# Tuning a nanobody against a DUF3303 domain

The target is a DUF3303 domain-containing protein from the TACK group.

Target sequence: MRYVLITKPYGDPSRDEVVKAMGIAKRIVENPESAVPNAKLLFAYAGKAKPEFYTAWEASDPEGLAEEFLKFTPLGFHTELLPVESLDEWLARFI

Starting nanobody, numbered sequentially along the chain: QVQLQESGGGLVQAGGSLRLSCAASGNISIRLYTGWYRQAPGKEREFVAAIDSDDSTHYADSVKGRFTISRDNAKNTVYLQMNSLKPEDTAVYYCASVFGLYWGQGTQVTVSS

Predicted structure:
Amino acid sequence: MRYVLITKPYGDPSRDEVVKAMGIAKRIVENPESAVPNAKLLFAYAGKAKPEFYTAWEASDPEGLAEEFLKFTPLGFHTELLPVESLDEWLARFI
Amino acid sequence: QVQLQESGGGLVQAGGSLRLSCAASGNISIRLYTGWYRQAPGKEREFVAAIDSDDSTHYADSVKGRFTISRDNAKNTVYLQMNSLKPEDTAVYYCASVFGLYWGQGTQVTVSS
Repeated sequence: MRYVLITKPYGDPSRDEVVKAMGIAKRIVENPESAVPNAKLLFAYAGKAKPEFYTAWEASDPEGLAEEFLKFTPLGFHTELLPVESLDEWLARFI
Repeated sequence: QVQLQESGGGLVQAGGSLRLSCAASGNISIRLYTGWYRQAPGKEREFVAAIDSDDSTHYADSVKGRFTISRDNAKNTVYLQMNSLKPEDTAVYYCASVFGLYWGQGTQVTVSS
């Protein structure tokens, strides 16, 4: 199963909170298998116009995936988890 | 079967109060992360409030000091107490668990001026 996670501020995080959030994001990008066991990071992008980022994952345990992203919440960033499929898979069901 | 059921929405005058409930059934874990989101017509869905597994609470700036999220683990239910309501609080309010892996159907809140 594939998921897209969108993480963005829900307030005005302090400089210290932003630095801590960047540290968590760095661990995810550099060692995704250690950060989220049994999940594969497919892509990670940051918004250039807004302070938000997008990750995509192949995972069998979306609750375990969500637990890593809970670390952002006390730092002023909330996450939305979206179950997704490839466009090819979606189109194949349309016909 | 995933079941989040919102209730408590309605029509209220500005300055009034409402209490929303989100009851979970089946194997939905509300202890991990449960929150409220809202969507006004023509607008993107926005974060309102969340309660974490350690009972820490988080609020959007626009509702801080007016709204209170709480959880009753025995009833598997999360509440949103909304006080000092304003017309700009008018929206469909959605309960979500696990960052929106599970969603309720939404409940309409309308605040008249």

All structures and effects on binding described here come from computer prediction, and none from a laboratory measurement.

## 1. What do H58Q and Y59V do to the starting design?

The predicted effect is negative. These neighboring CDR2 mutations replace two of the binder's rings with a flexible amide and a small branched side chain. Neither the starting design nor the variant settles into a reliable position on the target, so there are no contacts to explain the difference. The starting design remains the running best.

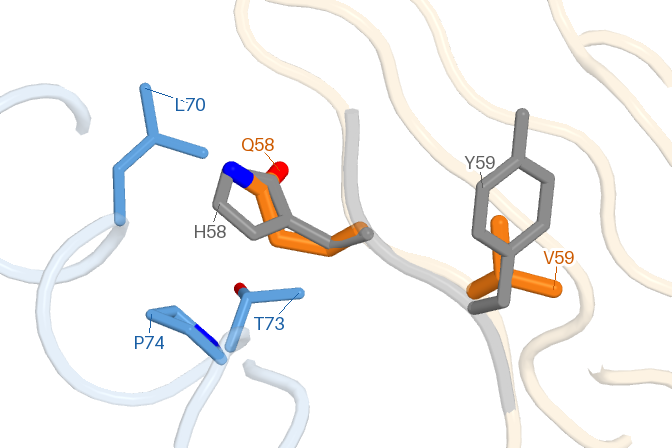
H58Q and Y59V near target Leu70, Thr73 and Pro74, with the old binder laid onto the new pose, old side chains in gray, new ones in orange and target residues in blue. Throughout, dashed lines are the polar contacts of just the one model drawn; a bond that most other predictions lack is treated as absent in the text.

## 2. How does the binder respond to L32S and F99M?

Together they have a positive predicted effect, and the binder now docks convincingly. Its Met99, in CDR3, nestles against Ala66, Phe69 and Leu70 on a target helix and Thr79 on a target strand, while forming a backbone-to-backbone hydrogen bond with the target's Leu81. Ser32, in CDR1, only grazes the target's Glu63.

A flexible, nonpolar methionine plausibly suits this largely hydrophobic patch, though neither mutation is tested alone. Both carry forward.

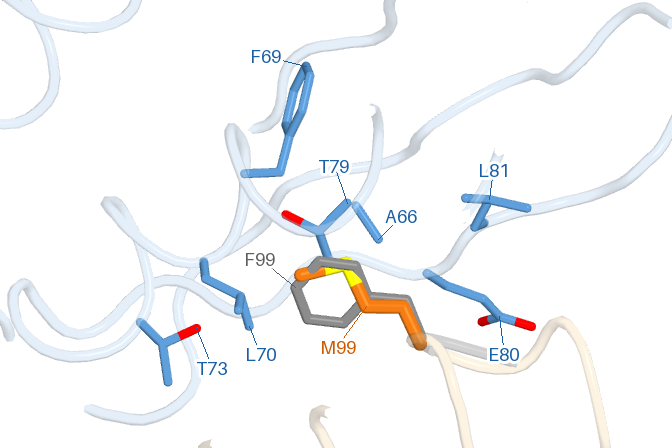
F99M among target Ala66, Phe69, Leu70, Thr79 and Leu81.

## 3. What happens with H58Y on its own?

Here the predicted effect is positive. The binder's His58 lies against the target's Thr73 and Pro74. Tyr58 keeps both and also reaches Tyr10 in a target loop.

Aromatic rings sit well against prolines and other rings, and the longer tyrosine seems to span this site more fully. The gain comes even though the binder's Leu101 loses touch with the target's Pro83. Tyr58 joins the running best.

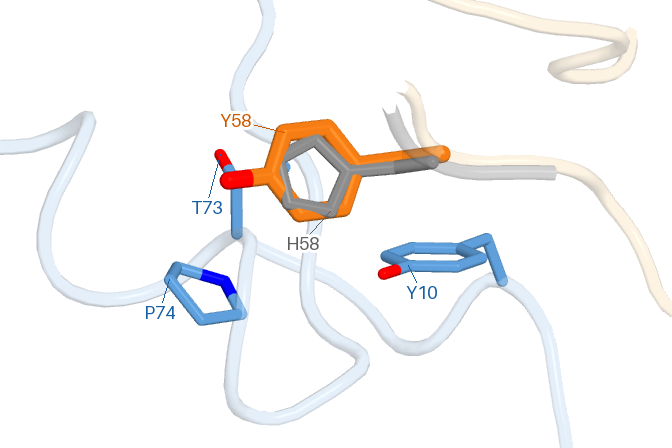
H58Y beside target Tyr10, Thr73 and Pro74.

## 4. What does G100T do in CDR3?

Its predicted effect is strongly negative. The binder's Gly100 only brushes the target's Leu81, and with threonine there the model can no longer place the binder with confidence.

Threonine adds bulk and restricts the backbone, which this version of the loop may accommodate poorly, but no contacts are available to confirm that. Gly100 stays.

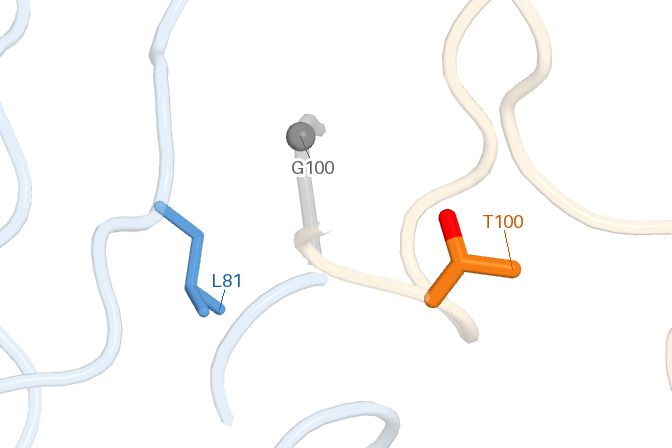
G100T near target Leu81, with the variant laid onto the earlier design's pose.

## 5. How does G100L compare with the running best?

The predicted effect is negative, and by a wide margin. Glycine's light touch on the target's Leu81 gives way to an uncertain docking. Leucine could in principle offer that residue a hydrophobic partner, but nothing suggests it does so here. The running best is unchanged.

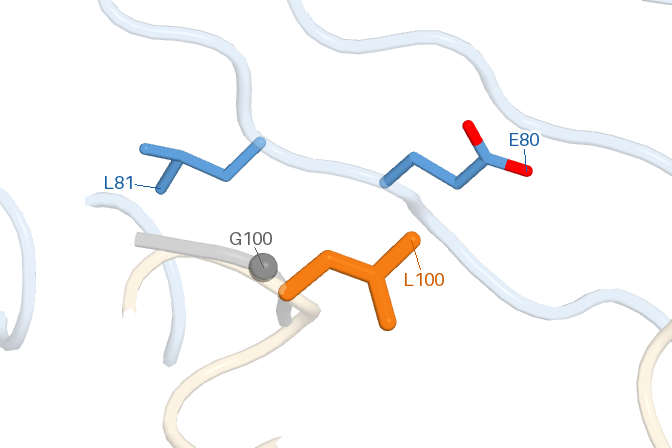
G100L near target Glu80 and Leu81.

## 6. What comes of combining Y58L, V98W and M99V?

The trio has a strongly negative predicted effect. In the running best, Tyr58 covers the target's Tyr10, Thr73 and Pro74, Val98 rests on its Glu63, and Met99 fills the patch between helix and strand. The variant has no dependable binding position.

Removing a ring, adding a bulky one and shortening residue 99 could each disturb the fit, so the blame cannot be assigned. All three are dropped.

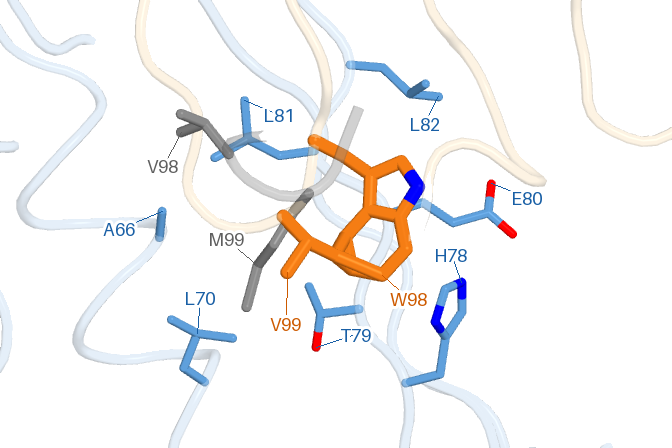
M99V and V98W near target Ala66, Leu70, Thr79 and Leu81.

## 7. Where do Y33M and Y58T lead?

They lead to a large negative predicted effect. In CDR1, the binder's Tyr33 touches the target's Leu70 and Thr73, whereas Met33 keeps only Leu70. At binder position 58, threonine holds on to the target's Tyr10 and Thr73 but lets go of Pro74.

Losing two broad rings probably thins the interface, and a restored contact between binder Leu101 and target Pro83 does not make up for it. Both tyrosines stay.

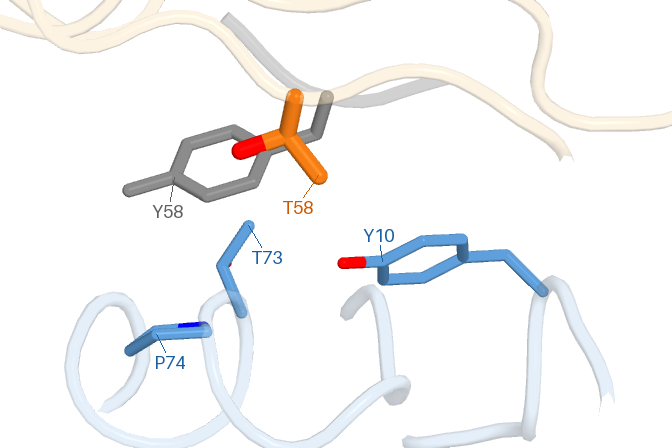
Y58T beside target Tyr10, Thr73 and Pro74.

## 8. What if Y58T is paired with Y59W?

The predicted effect is sharply negative. The binder's Tyr59 only skims the target's Tyr10, while its Tyr58 lies against Tyr10, Thr73 and Pro74. Once both are mutated, the docking becomes unreliable. A bigger ring next door does not appear to replace the one removed from position 58, and the variant is set aside.

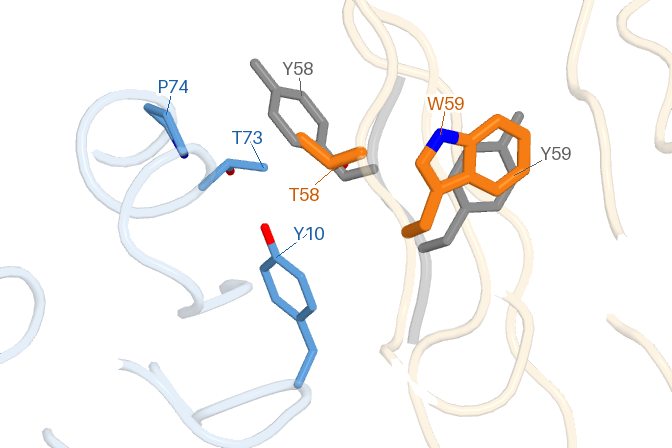
Y58T and Y59W near target Tyr10, Thr73 and Pro74.

## 9. How do S32K, D52I and M99L fare together?

This combination's predicted effect is positive. Where the binder's Ser32 has no steady partner, Lys32 forms a salt bridge with Glu67 on the target helix. Leu99 keeps methionine's contacts with the target's Ala66, Leu70 and Thr79 and the backbone bond to Leu81, but gives up Phe69. Position 52, in CDR2, makes no lasting contact as either aspartate or isoleucine.

Elsewhere, binder Leu101 regains target Pro83, and binder Tyr33 loses target Thr73. The new charge pair is an appealing explanation, though this variant cannot separate the three mutations. All enter the running best.

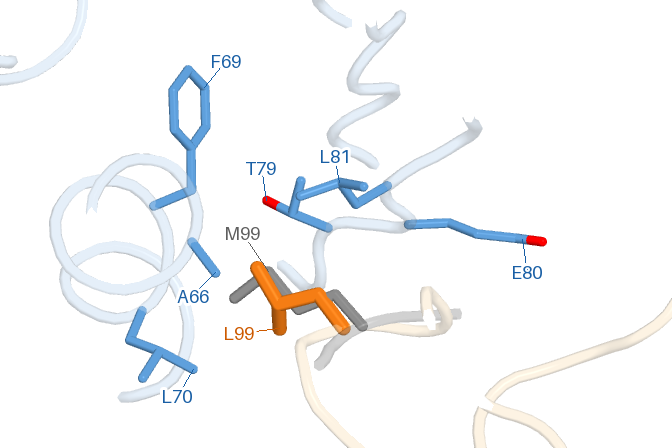
M99L among target Ala66, Phe69, Leu70, Thr79 and Leu81.

## 10. What does K32A change?

Alanine has a negative predicted effect. The binder loses its salt bridge to the target's Glu67, and Ala32 manages only a faint contact with the target's Leu70. Because this mutation stands alone, it is good evidence that the lysine contributes, probably by carrying a positive charge out to the acidic helix. Lys32 is kept.

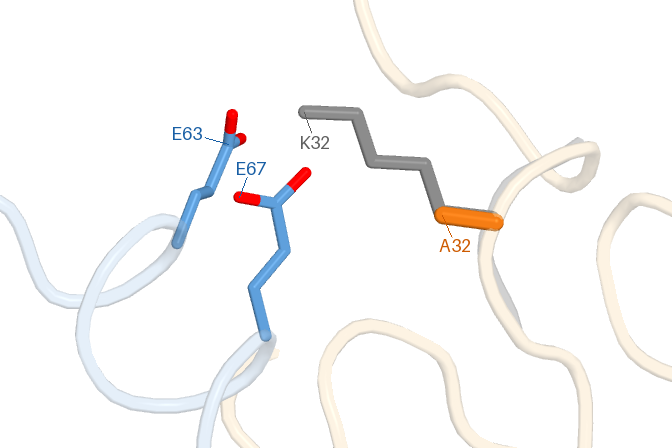
K32A near target Glu63 and Glu67.

## 11. How do K32R, L99R and L101M play out?

The predicted effect is heavily negative. The running best uses Lys32 for its salt bridge, Leu99 for the hydrophobic patch, and Leu101 to meet the target's Pro62, Leu81 and Pro83. The variant cannot be placed reliably.

K32R preserves charge and L101M preserves nonpolar character. That leaves L99R, which brings a charge to a greasy site, as the likeliest culprit, although it is not isolated. None is adopted.

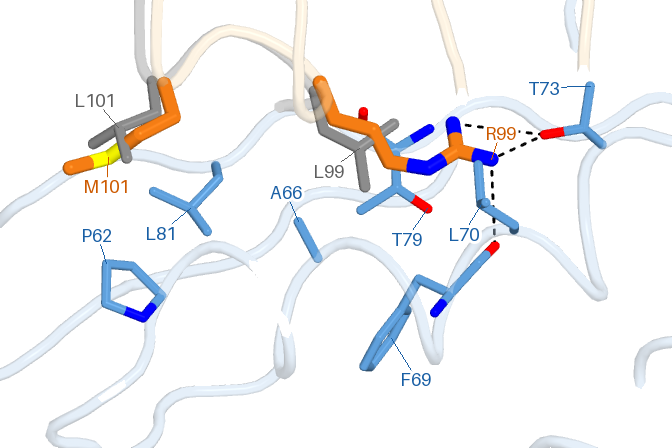
L99R and L101M near target Pro62, Ala66, Leu70, Thr79 and Leu81.

## 12. What about Y58S, L99P and L101P?

A strongly negative predicted effect follows. Three binder side chains that rest against the target are replaced at once, and no trustworthy complex emerges. Serine has little of tyrosine's surface. Prolines constrain the CDR3 backbone, and Pro99 has no amide hydrogen to offer the target's strand. Any of these could matter, and the running best stands.

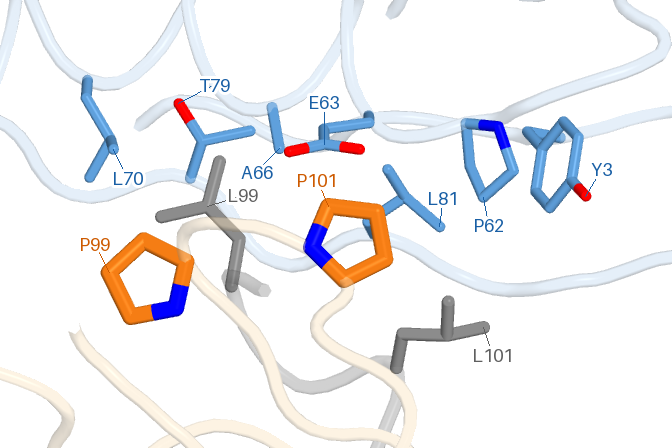
L101P and L99P near target Pro62, Ala66, Leu70, Thr79 and Leu81.

## 13. What is the effect of V98T with L99N?

The predicted effect of this polar pair is negative. The binder's Thr98 touches the target's Glu63 just as valine does. Asn99 keeps the target's Ala66 and the backbone bond to Leu81, and it hydrogen-bonds to the backbone of Thr79, but it loses Leu70.

A salt bridge also appears between the binder's framework Glu44 and the target's Lys50. The new polar contacts seem not to repay the lost hydrophobic packing, so Val98 and Leu99 remain.

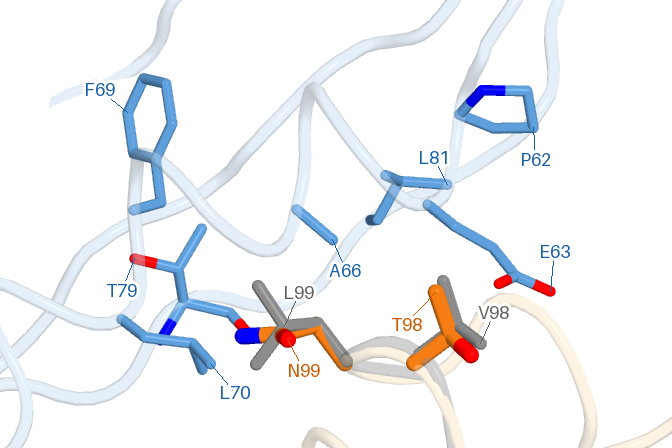
L99N and V98T near target Glu63, Ala66, Leu70, Thr79 and Leu81.

## 14. Where do Y58F and L99G leave the design?

Their joint predicted effect is negative. The binder's Phe58 meets the same three target residues as tyrosine. Gly99 retains the backbone bond to the target's Leu81 but gives up all of leucine's packing. The binder's Leu101 also slips off the target's Leu81 and Pro83 and picks up Glu63.

The contacts point to the emptied site at position 99, although a cost from removing tyrosine's hydroxyl cannot be excluded. Neither mutation is kept.

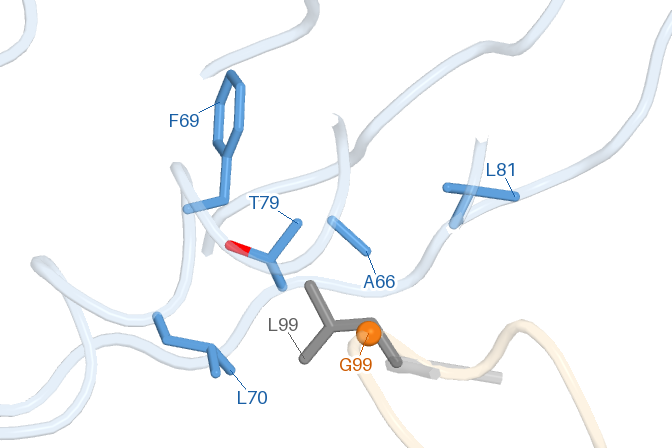
L99G among target Ala66, Phe69, Leu70, Thr79 and Leu81.

## 15. What do Y59R, L99N and L101I add up to?

They add up to a strongly negative predicted effect. The binder's Arg59, like the tyrosine before it, hardly reaches the target's Tyr10. Asn99 hydrogen-bonds to the backbone of the target's Ala66 and keeps Thr79 and the Leu81 bond, but again loses Leu70. Ile101 trades the target's Pro83 for Glu63, to which the binder's Tyr102 now hydrogen-bonds.

Once more, extra hydrogen bonds apparently fail to offset poorer nonpolar packing. The running best holds.

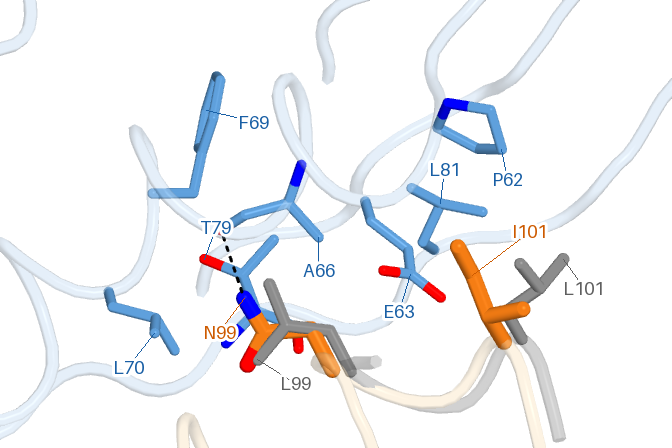
L99N and L101I near target Pro62, Glu63, Ala66, Leu70, Thr79 and Leu81.

## 16. How does Y58W perform alone?

The predicted effect is negative, and large. The binder's Trp58 touches the target's Tyr10, Thr73 and Pro74, exactly the partners that tyrosine has, so the contacts do not explain the drop. The wider double ring may fit less comfortably. Being aromatic is evidently not enough, and Tyr58 stays.

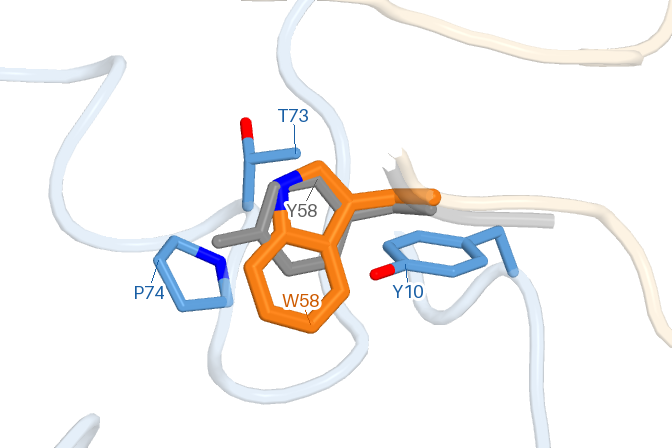
Y58W beside target Tyr10, Thr73 and Pro74.

## 17. What happens when V98Y meets L101M?

For this pair, the predicted effect is negative. The binder's Tyr98 stays against the target's Glu63 and adds a hydrogen bond to it. Met101 keeps the target's Pro62, Leu81 and Pro83 and extends to Tyr3.

Both positions gain contacts, which leaves the decline unexplained and shows that touching more of the target need not improve a design. The variant is not carried forward.

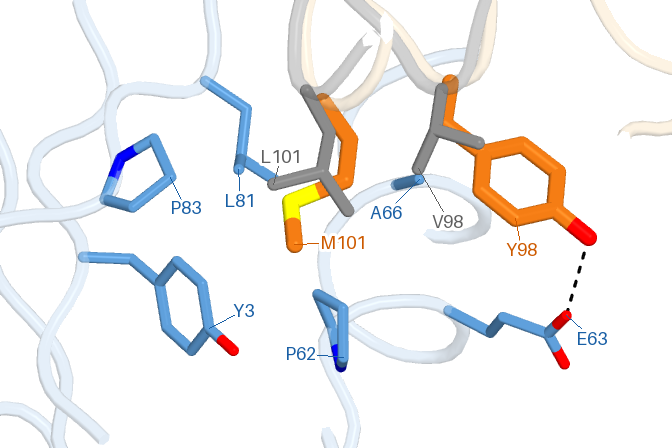
L101M and V98Y near target Tyr3, Pro62, Glu63, Leu81 and Pro83.

## 18. What does Y58T do by itself?

Alone, it has a strongly negative predicted effect. The binder's Thr58 still touches the target's Thr73 and Pro74 but no longer reaches Tyr10. In variant 7 it misses Pro74 instead, so threonine looks too short to cover the whole site. The running best keeps its tyrosine.

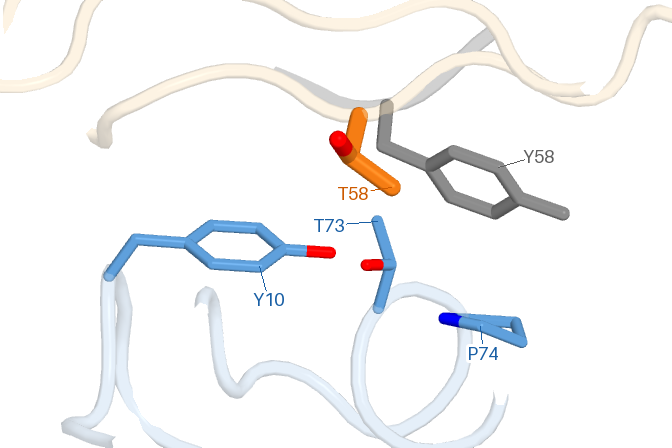
Y58T next to target Tyr10, Thr73 and Pro74.

## 19. What does G100T do in the current running best?

This time the predicted effect is positive. Where glycine only brushes the target's Leu81, the binder's Thr100 hydrogen-bonds to that residue's backbone and leans against Glu80. The binder's Leu99 loses its own backbone bond to Leu81 and packs against it instead.

The same mutation is strongly unfavorable in variant 4, and the two backgrounds differ only by S32K, D52I and M99L. One or more of these presumably lets CDR3 settle against the strand in a way that accommodates threonine. Thr100 is kept.

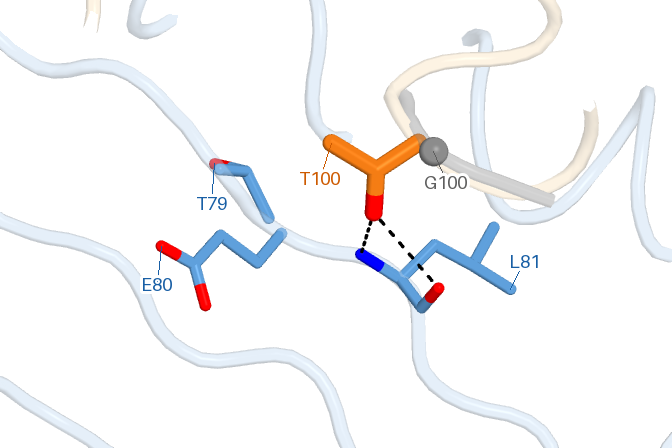
G100T beside target Thr79, Glu80 and Leu81.

## The resulting design

Variant 19 is the overall best. It differs from the start by L32K, D52I, H58Y, F99L and G100T, has a confidently modelled interface, and is predicted to be a far better binder.

Final sequence: QVQLQESGGGLVQAGGSLRLSCAASGNISIRKYTGWYRQAPGKEREFVAAIISDDSTYYADSVKGRFTISRDNAKNTVYLQMNSLKPEDTAVYYCASVLTLYWGQGTQVTVSS

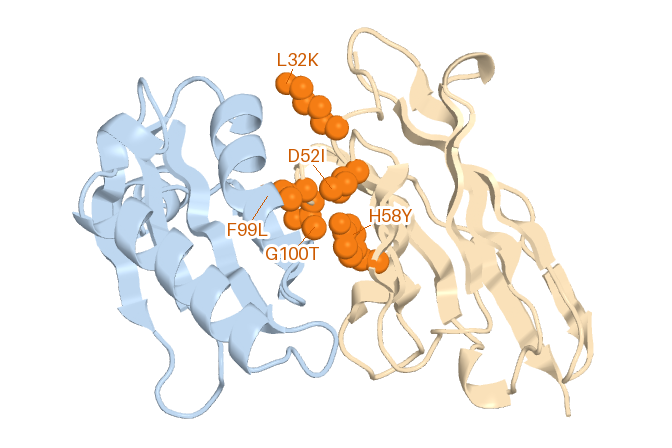
The whole final complex, with the target in pale blue, the binder in pale orange and side chains that differ from the start as orange spheres.

## What this target wants

The predictions favor a CDR3 that lays nonpolar side chains between the target's helix and strand. Binder position 99 suits leucine, or methionine in earlier designs, against the target's Ala66, Leu70 and Thr79. Binder Leu101 covers the target's Pro62, Leu81 and Pro83, and Val98 rests on its Glu63. Every design with a defined interface at position 99 or 100 described above also hydrogen-bonds to the backbone of the target's Leu81. Thr100 can supply that bond, though its benefit depends on the surrounding sequence.

Outside CDR3, the predictions favor tyrosine at binder position 58, spanning the target's Tyr10, Thr73 and Pro74, and lysine at position 32, paired with its Glu67. Binder Tyr33 adds contact with target Leu70. The unmutated framework takes part too: Arg45 forms a salt bridge with the target's Glu80, Phe47 meets its Tyr10 and His78, and Asp61 touches its Gly11 and hydrogen-bonds to the backbone of its Asp12. Binder Ile52 has no demonstrated role.

The clearest things to avoid, according to the predictions, are threonine or tryptophan at binder position 58 and alanine at 32. Variants with a polar, charged, small or proline residue at 99 also fare worse, though always alongside other mutations, and extra hydrogen bonds do not rescue those that lose hydrophobic packing there.